Q: The target is large ribosomal subunit protein bL9 from Shewanella piezotolerans.

Target sequence: MNVILLDKIANLGNLGDQVSVKAGYARNFLLPQGKAVVANAANTEVFEARRAELEAKLAEELAAASARAEKITALEAVVIASKAGDEGKLFGSIGNRDVADAVTAAGVELAKSEVRLPLGALRNTGDFEVEVQLHTEVKAIVKLSVVAED

Starting binder: SLSPEERELLRILRELRRIARKYRGGRRFRRAMRRLARRARRLNERELKDKKMQQFVNMLEQIAKADAKKAQRYMRLAIRFMRYYFRERRRRNQ

Predicted starting complex, target first:
């Protein structure tokens, strides 16, 4: 008996896979518990409509991330004023949250988890290009200007 | 002496600091912040026409929408930005 999986089932398959199983297993376990449906023309059509919805959602998420990347790229250098000592060394530091807050306050939403600081927090005044990961397939650069408050 | 635009920047900074002292959040805080953001936007659209000032206007608008915790962090950013922005304008104008 062929069934379409409605969930990930260990040792059987992922959502949407059509698999052949023993009829008793399907009738006594998968179908009654709503873990699968019979693979027929009607159910295949219903599932393919749902597959198209899931694919459309993923495409929408990619498009939204790409649009946000364009907004970030279009920003003027985002200014962060901070206390600094002689020769531009910051008294504190500027971490992922600080960058995310500054960009969000400038009008483009950015989460701290999306900010990449591979060398750690910024500790000096200067101009920086900070990479952000907005989506698995979407990156952007934030132009950042760290200036002395006084 | 200060230009009319520079005087308005100082009034906006003073009002921003007043709001920060008086409120921790809530409807009155959001209303005061929206009013201040409109004031800052008018100054920029009519007089300054400066992209850096637009970042400040955007900051004020985000403060008005943010939850109390984010609003406090953004308030600090905005106050620091305006102090820097005002100083830089004075320096350029000598």
């Amino acid at each position: 008996m062929n069934v379409i999986l409605l969930d990930k089932i260990a040792n059987l398959g992922n959502l949407g896979d059509q698999v052949s199983v023993k009829a008793g297993y399907a009738r006594n376990f998968l179908l009654p518990q709503g873990k699968a449906v019979v693979a027929n023309a009607a159910n295949t059509e219903v599932f393919e409509a749902r597959r198209a919805e899931l694919e459309a959602k993923l495409a929408e998420e990619l498009a939204a991330a790409s649009a946000r990347a364009e907004k970030i790229t279009a920003l003027e250098a985002v200014v962060i004023a901070s206390k600094a000592g002689d020769e531009g060394k910051l008294f504190g530091s500027i971490g992922n949250r600080d960058v995310a807050d500054a960009v969000t306050a400038a009008g483009v939403e950015l989460a701290k988890s999306e900010v990449r600081l591979p060398l750690g927090a910024l500790r000096n005044t200067g101009d920086f290009e900070v990479e952000v990961q907005l989506h698995t397939e979407v990156k952007a650069i934030v132009k950042l200007s760290v200036v002395a408050e006084d | 002496s200060l230009s009319p635009e520079e005087r308005e920047l100082l009034r906006i900074l003073r009002e921003l600091r007043r709001i920060a002292r008086k409120y921790r959040g809530g409807r009155r805080f959001r209303r005061a912040m929206r009013r201040l953001a409109r004031r800052a936007r008018r100054l920029n659209e009519r007089e300054l026409k400066d992209k850096k000032m637009q970042q400040f206007v955007n900051m004020l608008e985000q403060i008005a929408k943010a939850d109390a915790k984010k609003a406090q962090r953004y308030m600090r950013l905005a106050i620091r930005f305006m102090r820097y922005y005002f100083r830089e304008r004075r320096r350029r104008n000598q």

A: Every structure and binding effect here is predicted by computation, not measured.

Q: Does the binder edit L77H weaken or strengthen binding to the target?

A: It weakens predicted binding, so the starting design remains the reference. Leu77, in the binder's fourth helix, rests against target Asp101. Histidine meets target Asp98 instead, and binder Asn58 loses its hydrogen bond to the backbone of target Ala106. A polar ring may fit here less well than a flexible hydrophobic chain.

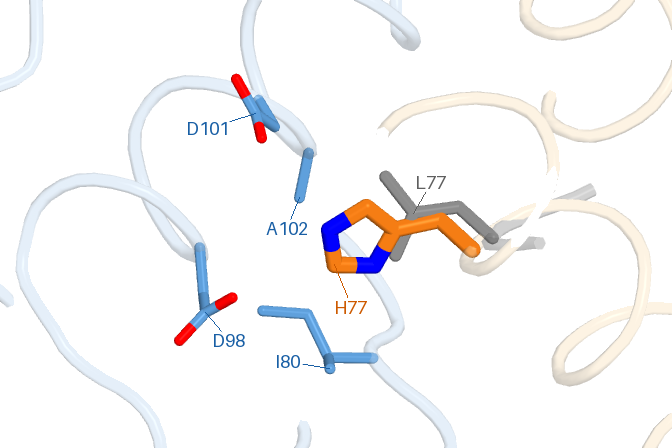
L77H is shown near target Asp98 and Asp101, with the old side chain gray, the new one orange and target residues blue. Throughout, dashed lines are the polar contacts of just the one model drawn; a bond that most other predictions lack is treated as absent in the text.

Q: Is L77M a neutral change as far as binding goes?

A: No, it is predicted to be beneficial, and this design becomes the reference. Methionine keeps the contact with target Asp101 and also reaches Ala102. Its unbranched chain may settle more easily against that target helix, although binder Met59 gives up a backbone hydrogen bond with target Ala105.

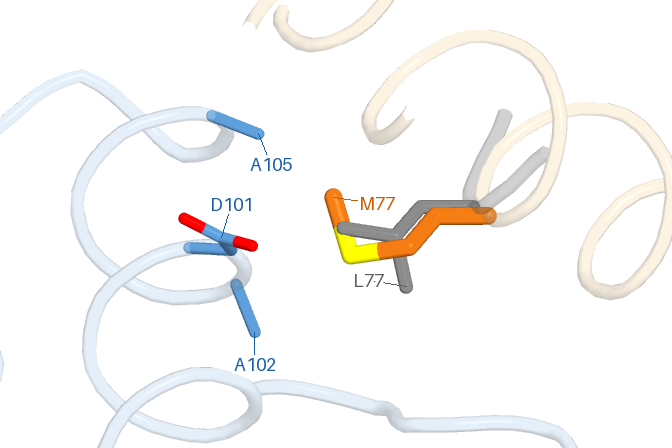
L77M is shown with target Asp101, Ala102 and Ala105.

Q: True or false: relative to the reference, Y74I/Y84W would favor binding.

A: True in the prediction, and both edits carry forward. In the fourth helix, isoleucine preserves the contact with target Asp101, while tryptophan covers target strand residues Val79 and Val147 without Tyr84's backbone hydrogen bond to target Glu149. Binder Lys52 also gains contacts with target Ala77 and Val79. This design cannot separate the two edits' contributions.

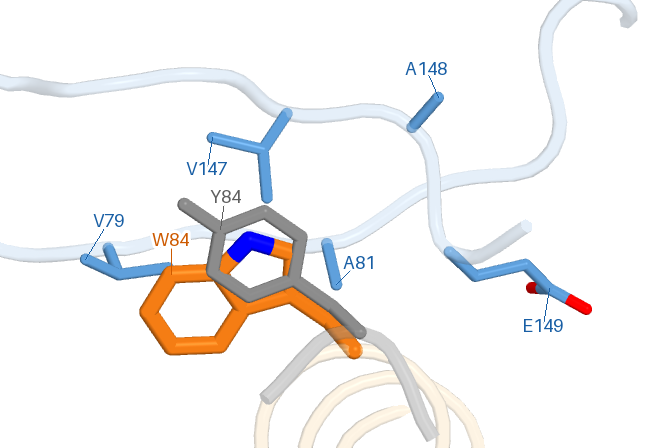
Y84W is shown with target Val79, Val147 and Glu149.

Q: Any binding penalty from Q55V/K70R/R80Y/W84M?

A: Yes, a large predicted penalty, so the reference stands. In the reference, binder Gln55 lies against target Ala105 and Ala106, Lys70 grazes target Asp101, Arg80 pairs with target Glu149, and Trp84 covers the target valines. The edited binder cannot be placed reliably. Losing a salt bridge and an aromatic ring together may be costly, but no single edit can be blamed.

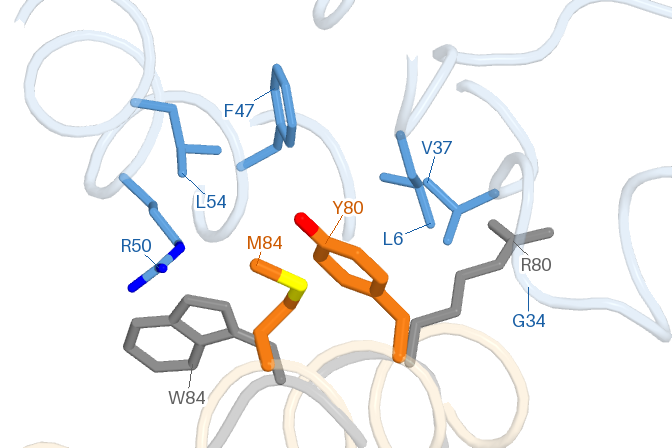
R80Y and W84M are shown near target Val37, Phe47 and Arg50, with the reference binder overlaid on the new pose.

Q: Does F81Y/R87L weaken or strengthen binding?

A: Neither; predicted binding is steady, and the edits are not kept. Tyrosine sits on target Val79 as phenylalanine does. Leucine still touches target Asp150 but cannot make Arg87's hydrogen bonds to the target backbone at Ala148 and Asp150. Those bonds may be dispensable, unless the tyrosine offsets their loss.

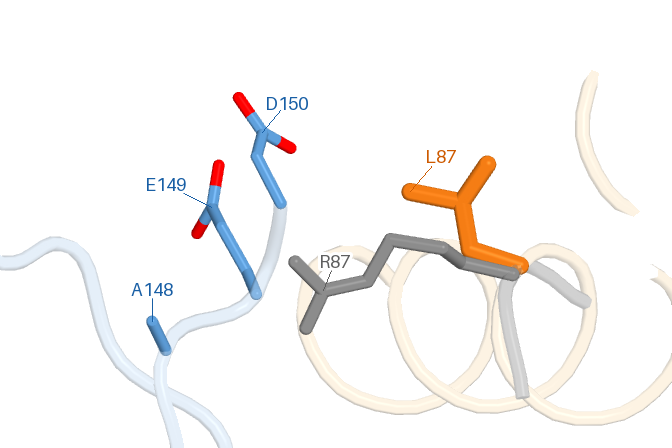
R87L is shown with target Ala148, Glu149 and Asp150.

Q: Is Q62N neutral for binding?

A: Yes, it is predicted to be neutral, and the reference stays. From the binder's third helix, either amide only brushes target Thr104 and Ala105, so shortening the side chain probably has little contact to disturb.

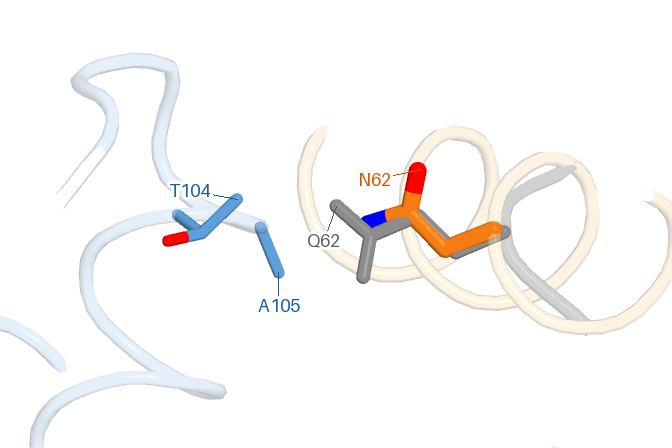
Q62N is shown with target Thr104 and Ala105.

Q: True or false: K51P/Q62T/R83K/R87T would favor binding over the reference.

A: True as modelled, and this becomes the reference. Binder Thr62 nestles against target Thr104 and Ala105, which glutamine only skims. Binder Lys83 lies along target Glu149, keeping that salt bridge but not arginine's bridge to target Asp150. Thr87 gives up Arg87's hold on the target's tail, and Pro51, like the lysine it replaces, hardly reaches target Glu76. Binder Lys70 gains a salt bridge to target Glu109. The closer fit at position 62 may help, but the gain belongs to the set.

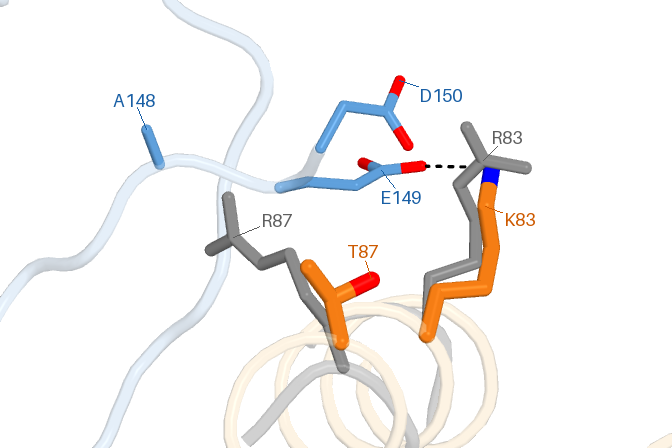
R87T and R83K are shown with target Ala148, Glu149 and Asp150.

Q: Does Q55L carry a binding penalty?

A: Yes, a penalty is predicted, so Gln55 stays. This third-helix glutamine lies against target Val78 and Val79 and hydrogen-bonds to the Val79 backbone. Leucine touches target Val79 and Ala106, but its side chain cannot make that bond. Even among hydrophobic residues, a strand's exposed backbone appears to favor a polar partner.

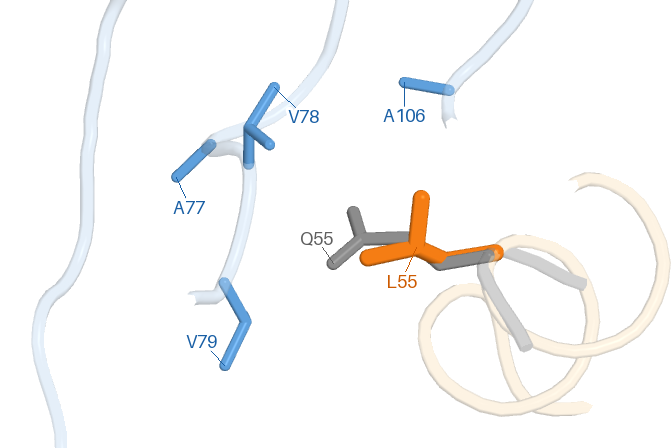
Q55L is shown with target Val78, Val79 and Ala106.

Q: Is binding weaker or stronger with M53F/K83R?

A: Neither, by prediction, and the reference is unchanged. Binder position 53 has no lasting target contact with either residue. Arg83 forms salt bridges with target Glu149 and Asp150 but comes near the target's own Lys83, so added attraction and repulsion may cancel.

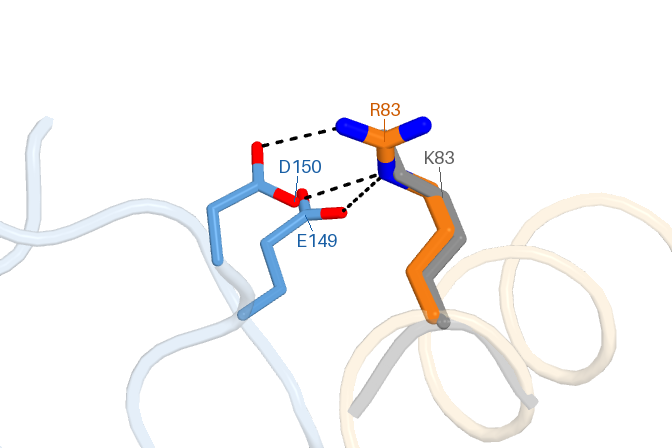
K83R is shown with target Glu149 and Asp150.

Q: Is M77L/I79R a neutral change?

A: Yes, computed binding is about the same, and neither edit is adopted. Leucine now reaches target Asp101 and Ala102, just as methionine does, while binder position 79 has no steady target contact before or after. Binder Thr87 and Arg91 pick up target Asp150. Methionine's earlier advantage may therefore depend on the surrounding sequence, or I79R may mask its loss.

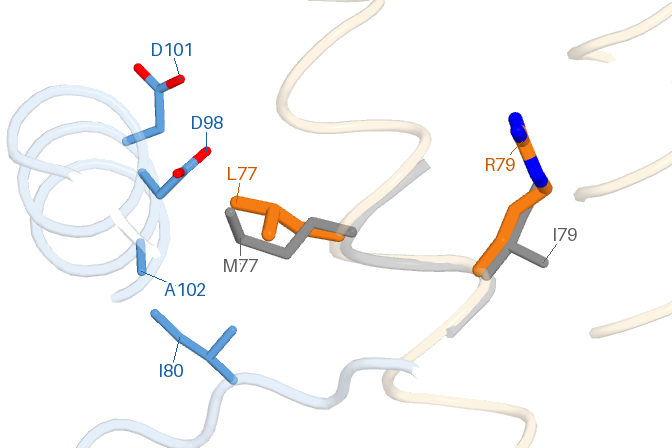
M77L and I79R are shown with target Asp98, Asp101 and Ala102.

Q: True or false: relative to the reference, T62N would favor binding.

A: False; it is expected to disfavor binding, so Thr62 remains. Asparagine trades threonine's close fit against target Thr104 and Ala105 for a hydrogen bond to the Thr104 backbone. Binder Arg80 also loses its salt bridge with target Glu149. Since asparagine and glutamine fare alike earlier, compact, branched threonine seems to suit this helix surface better than either amide.

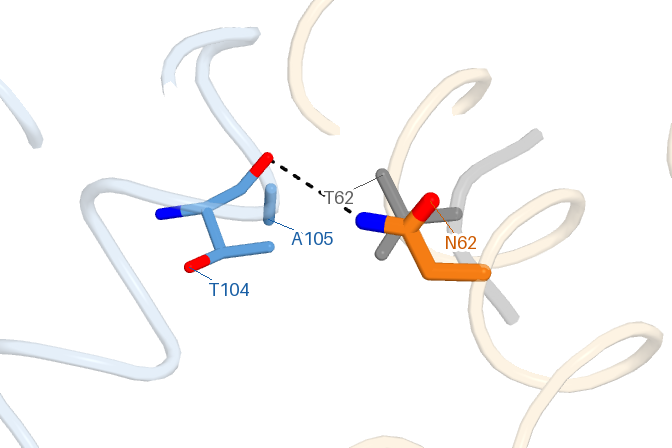
T62N is shown with target Thr104 and Ala105.

Q: Any binding penalty from R24K?

A: None is predicted, and no bonus either, so the reference holds. Position 24 lies in a binder loop, where neither residue keeps contact with the target, and the charge is conserved. The salt bridge from binder Lys70 to target Glu109 disappears without evident cost.

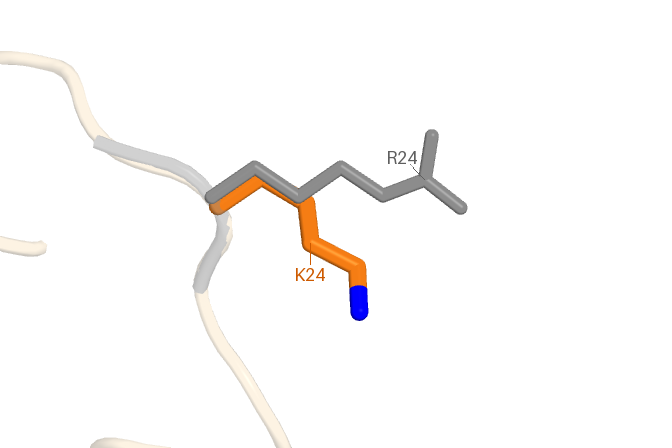
R24K is shown with no target residue close enough to draw.

Q: Does Q55L/K70Y/F81I/W84M weaken or strengthen binding?

A: It greatly weakens predicted binding, and the edits are dropped. They remove Gln55's bond to the target backbone, Lys70's charge beside target Glu109, and the rings of Phe81 and Trp84 over target Val79. No trustworthy bound arrangement emerges, so new contacts cannot be read. Q55L is unfavorable alone, and losing the rings plausibly adds to the damage.

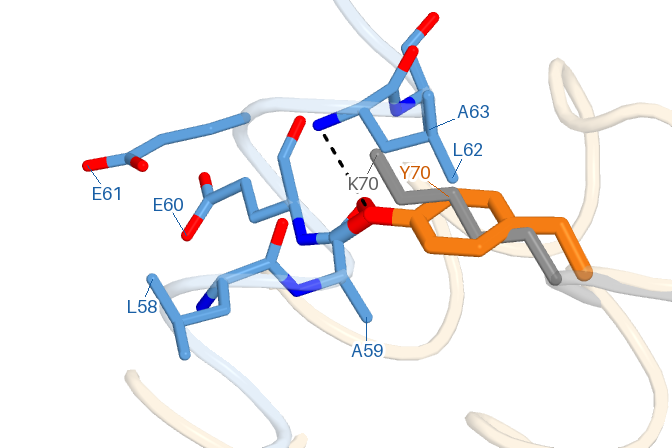
K70Y is shown near target Leu58, Glu61 and Leu62, with the reference binder overlaid on the new pose.

Q: Is K70N/R73W neutral as far as binding goes?

A: No, it is predicted to be severely detrimental, and the reference stays. Binder Lys70 touches target Thr104 and pairs with Glu109, while binder Arg73 lies against target Arg97 and pairs with Asp101. With both charges gone, the binder's placement becomes uncertain. Other designs lose the Lys70 bridge harmlessly, which casts suspicion on R73W, but that edit is never isolated.

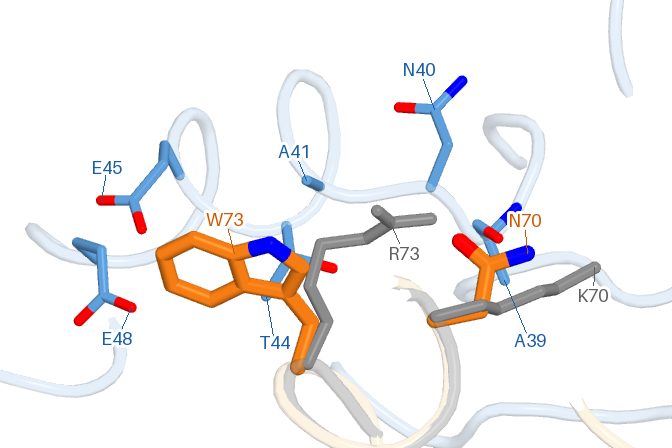
R73W and K70N are shown near target Asn40, Thr44 and Glu48, with the reference binder overlaid on the new pose.

Q: True or false: K83R/W84Y would improve on the reference's binding.

A: False; modelled binding is essentially unaffected, and the edits are not kept. Arginine retains the salt bridge to target Glu149 while approaching the like charge of target Lys83. Tyrosine keeps tryptophan's contact with target Val147 and exchanges Val79 for Ala81 and Glu149, apparently an even trade.

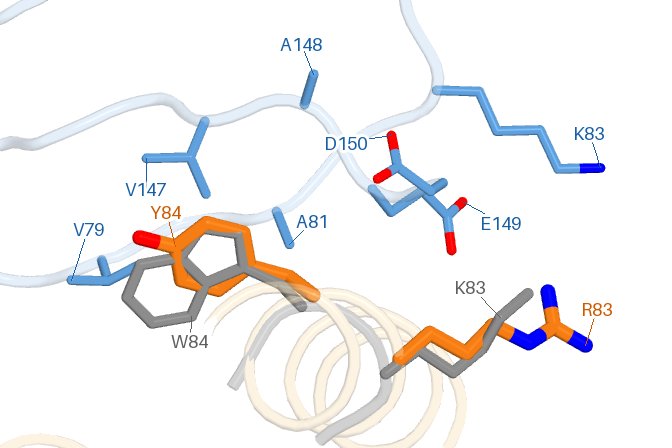
W84Y and K83R are shown with target Val79, Ala81, Lys83, Val147 and Glu149.

Q: Any binding penalty from W84Y alone?

A: None in the prediction, nor any bonus, so Trp84 stays. Tyrosine covers target Val79 and Val147 too, and adds contact with target Glu149, including a hydrogen bond between backbones. Either ring seems to serve. This hints that Y74I matters in the earlier Y74I/Y84W gain, though the surrounding sequence differs.

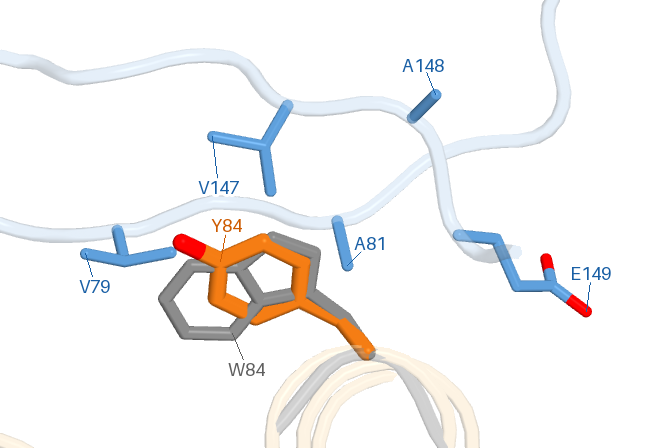
W84Y is shown with target Val79, Val147 and Glu149.

Q: Which design comes out best overall?

A: The one carrying K51P/Q62T/Y74I/L77M/R83K/Y84W/R87T. It is predicted to bind far better than the start, with a confidently modelled interface.

Its sequence: SLSPEERELLRILRELRRIARKYRGGRRFRRAMRRLARRARRLNERELKDPKMQQFVNMLETIAKADAKKAQRIMRMAIRFMKWYFTERRRRNQ

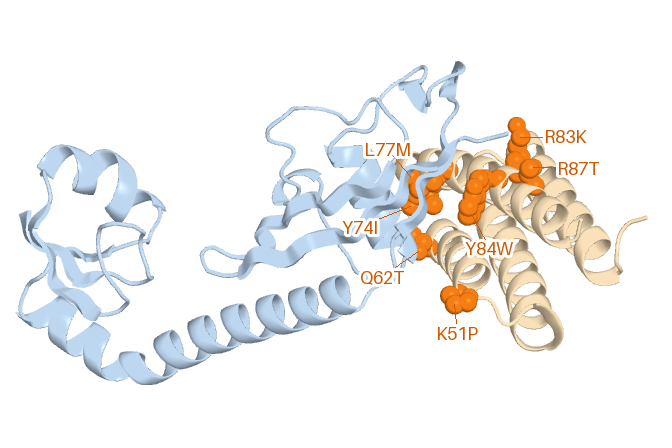
The whole final complex is shown with the target pale blue, the binder pale orange and side chains that differ from the start as orange spheres.

Q: What does this target want from a binder?

A: The predictions favor an interface carried by the binder's third and fourth helices. Against the target helix spanning Asp101 to Ala106, they favor threonine at binder position 62 and a flexible hydrophobic residue at 77, with Ile74 alongside. Methionine serves at 77, as does leucine in one setting.

On the target's strands, they favor binder Gln55 for its hydrogen bond to the Val79 backbone. Every reliably placed design also has aromatic rings at binder positions 81 and 84, over target Val79 and Val147, and tyrosine is tolerated at either.

Around these patches, positive binder residues meet acidic target residues: Arg73 with Asp101, Lys70 with Glu109, and Arg80 and either lysine or arginine at 83 with Glu149. Binder positions 24, 53, 79 and 87 appear more forgiving.

The predictions argue against histidine at binder position 77, leucine at 55 and asparagine in place of Thr62. Above all, they disfavor combined edits that strip away several of the interface's charged or aromatic side chains at once.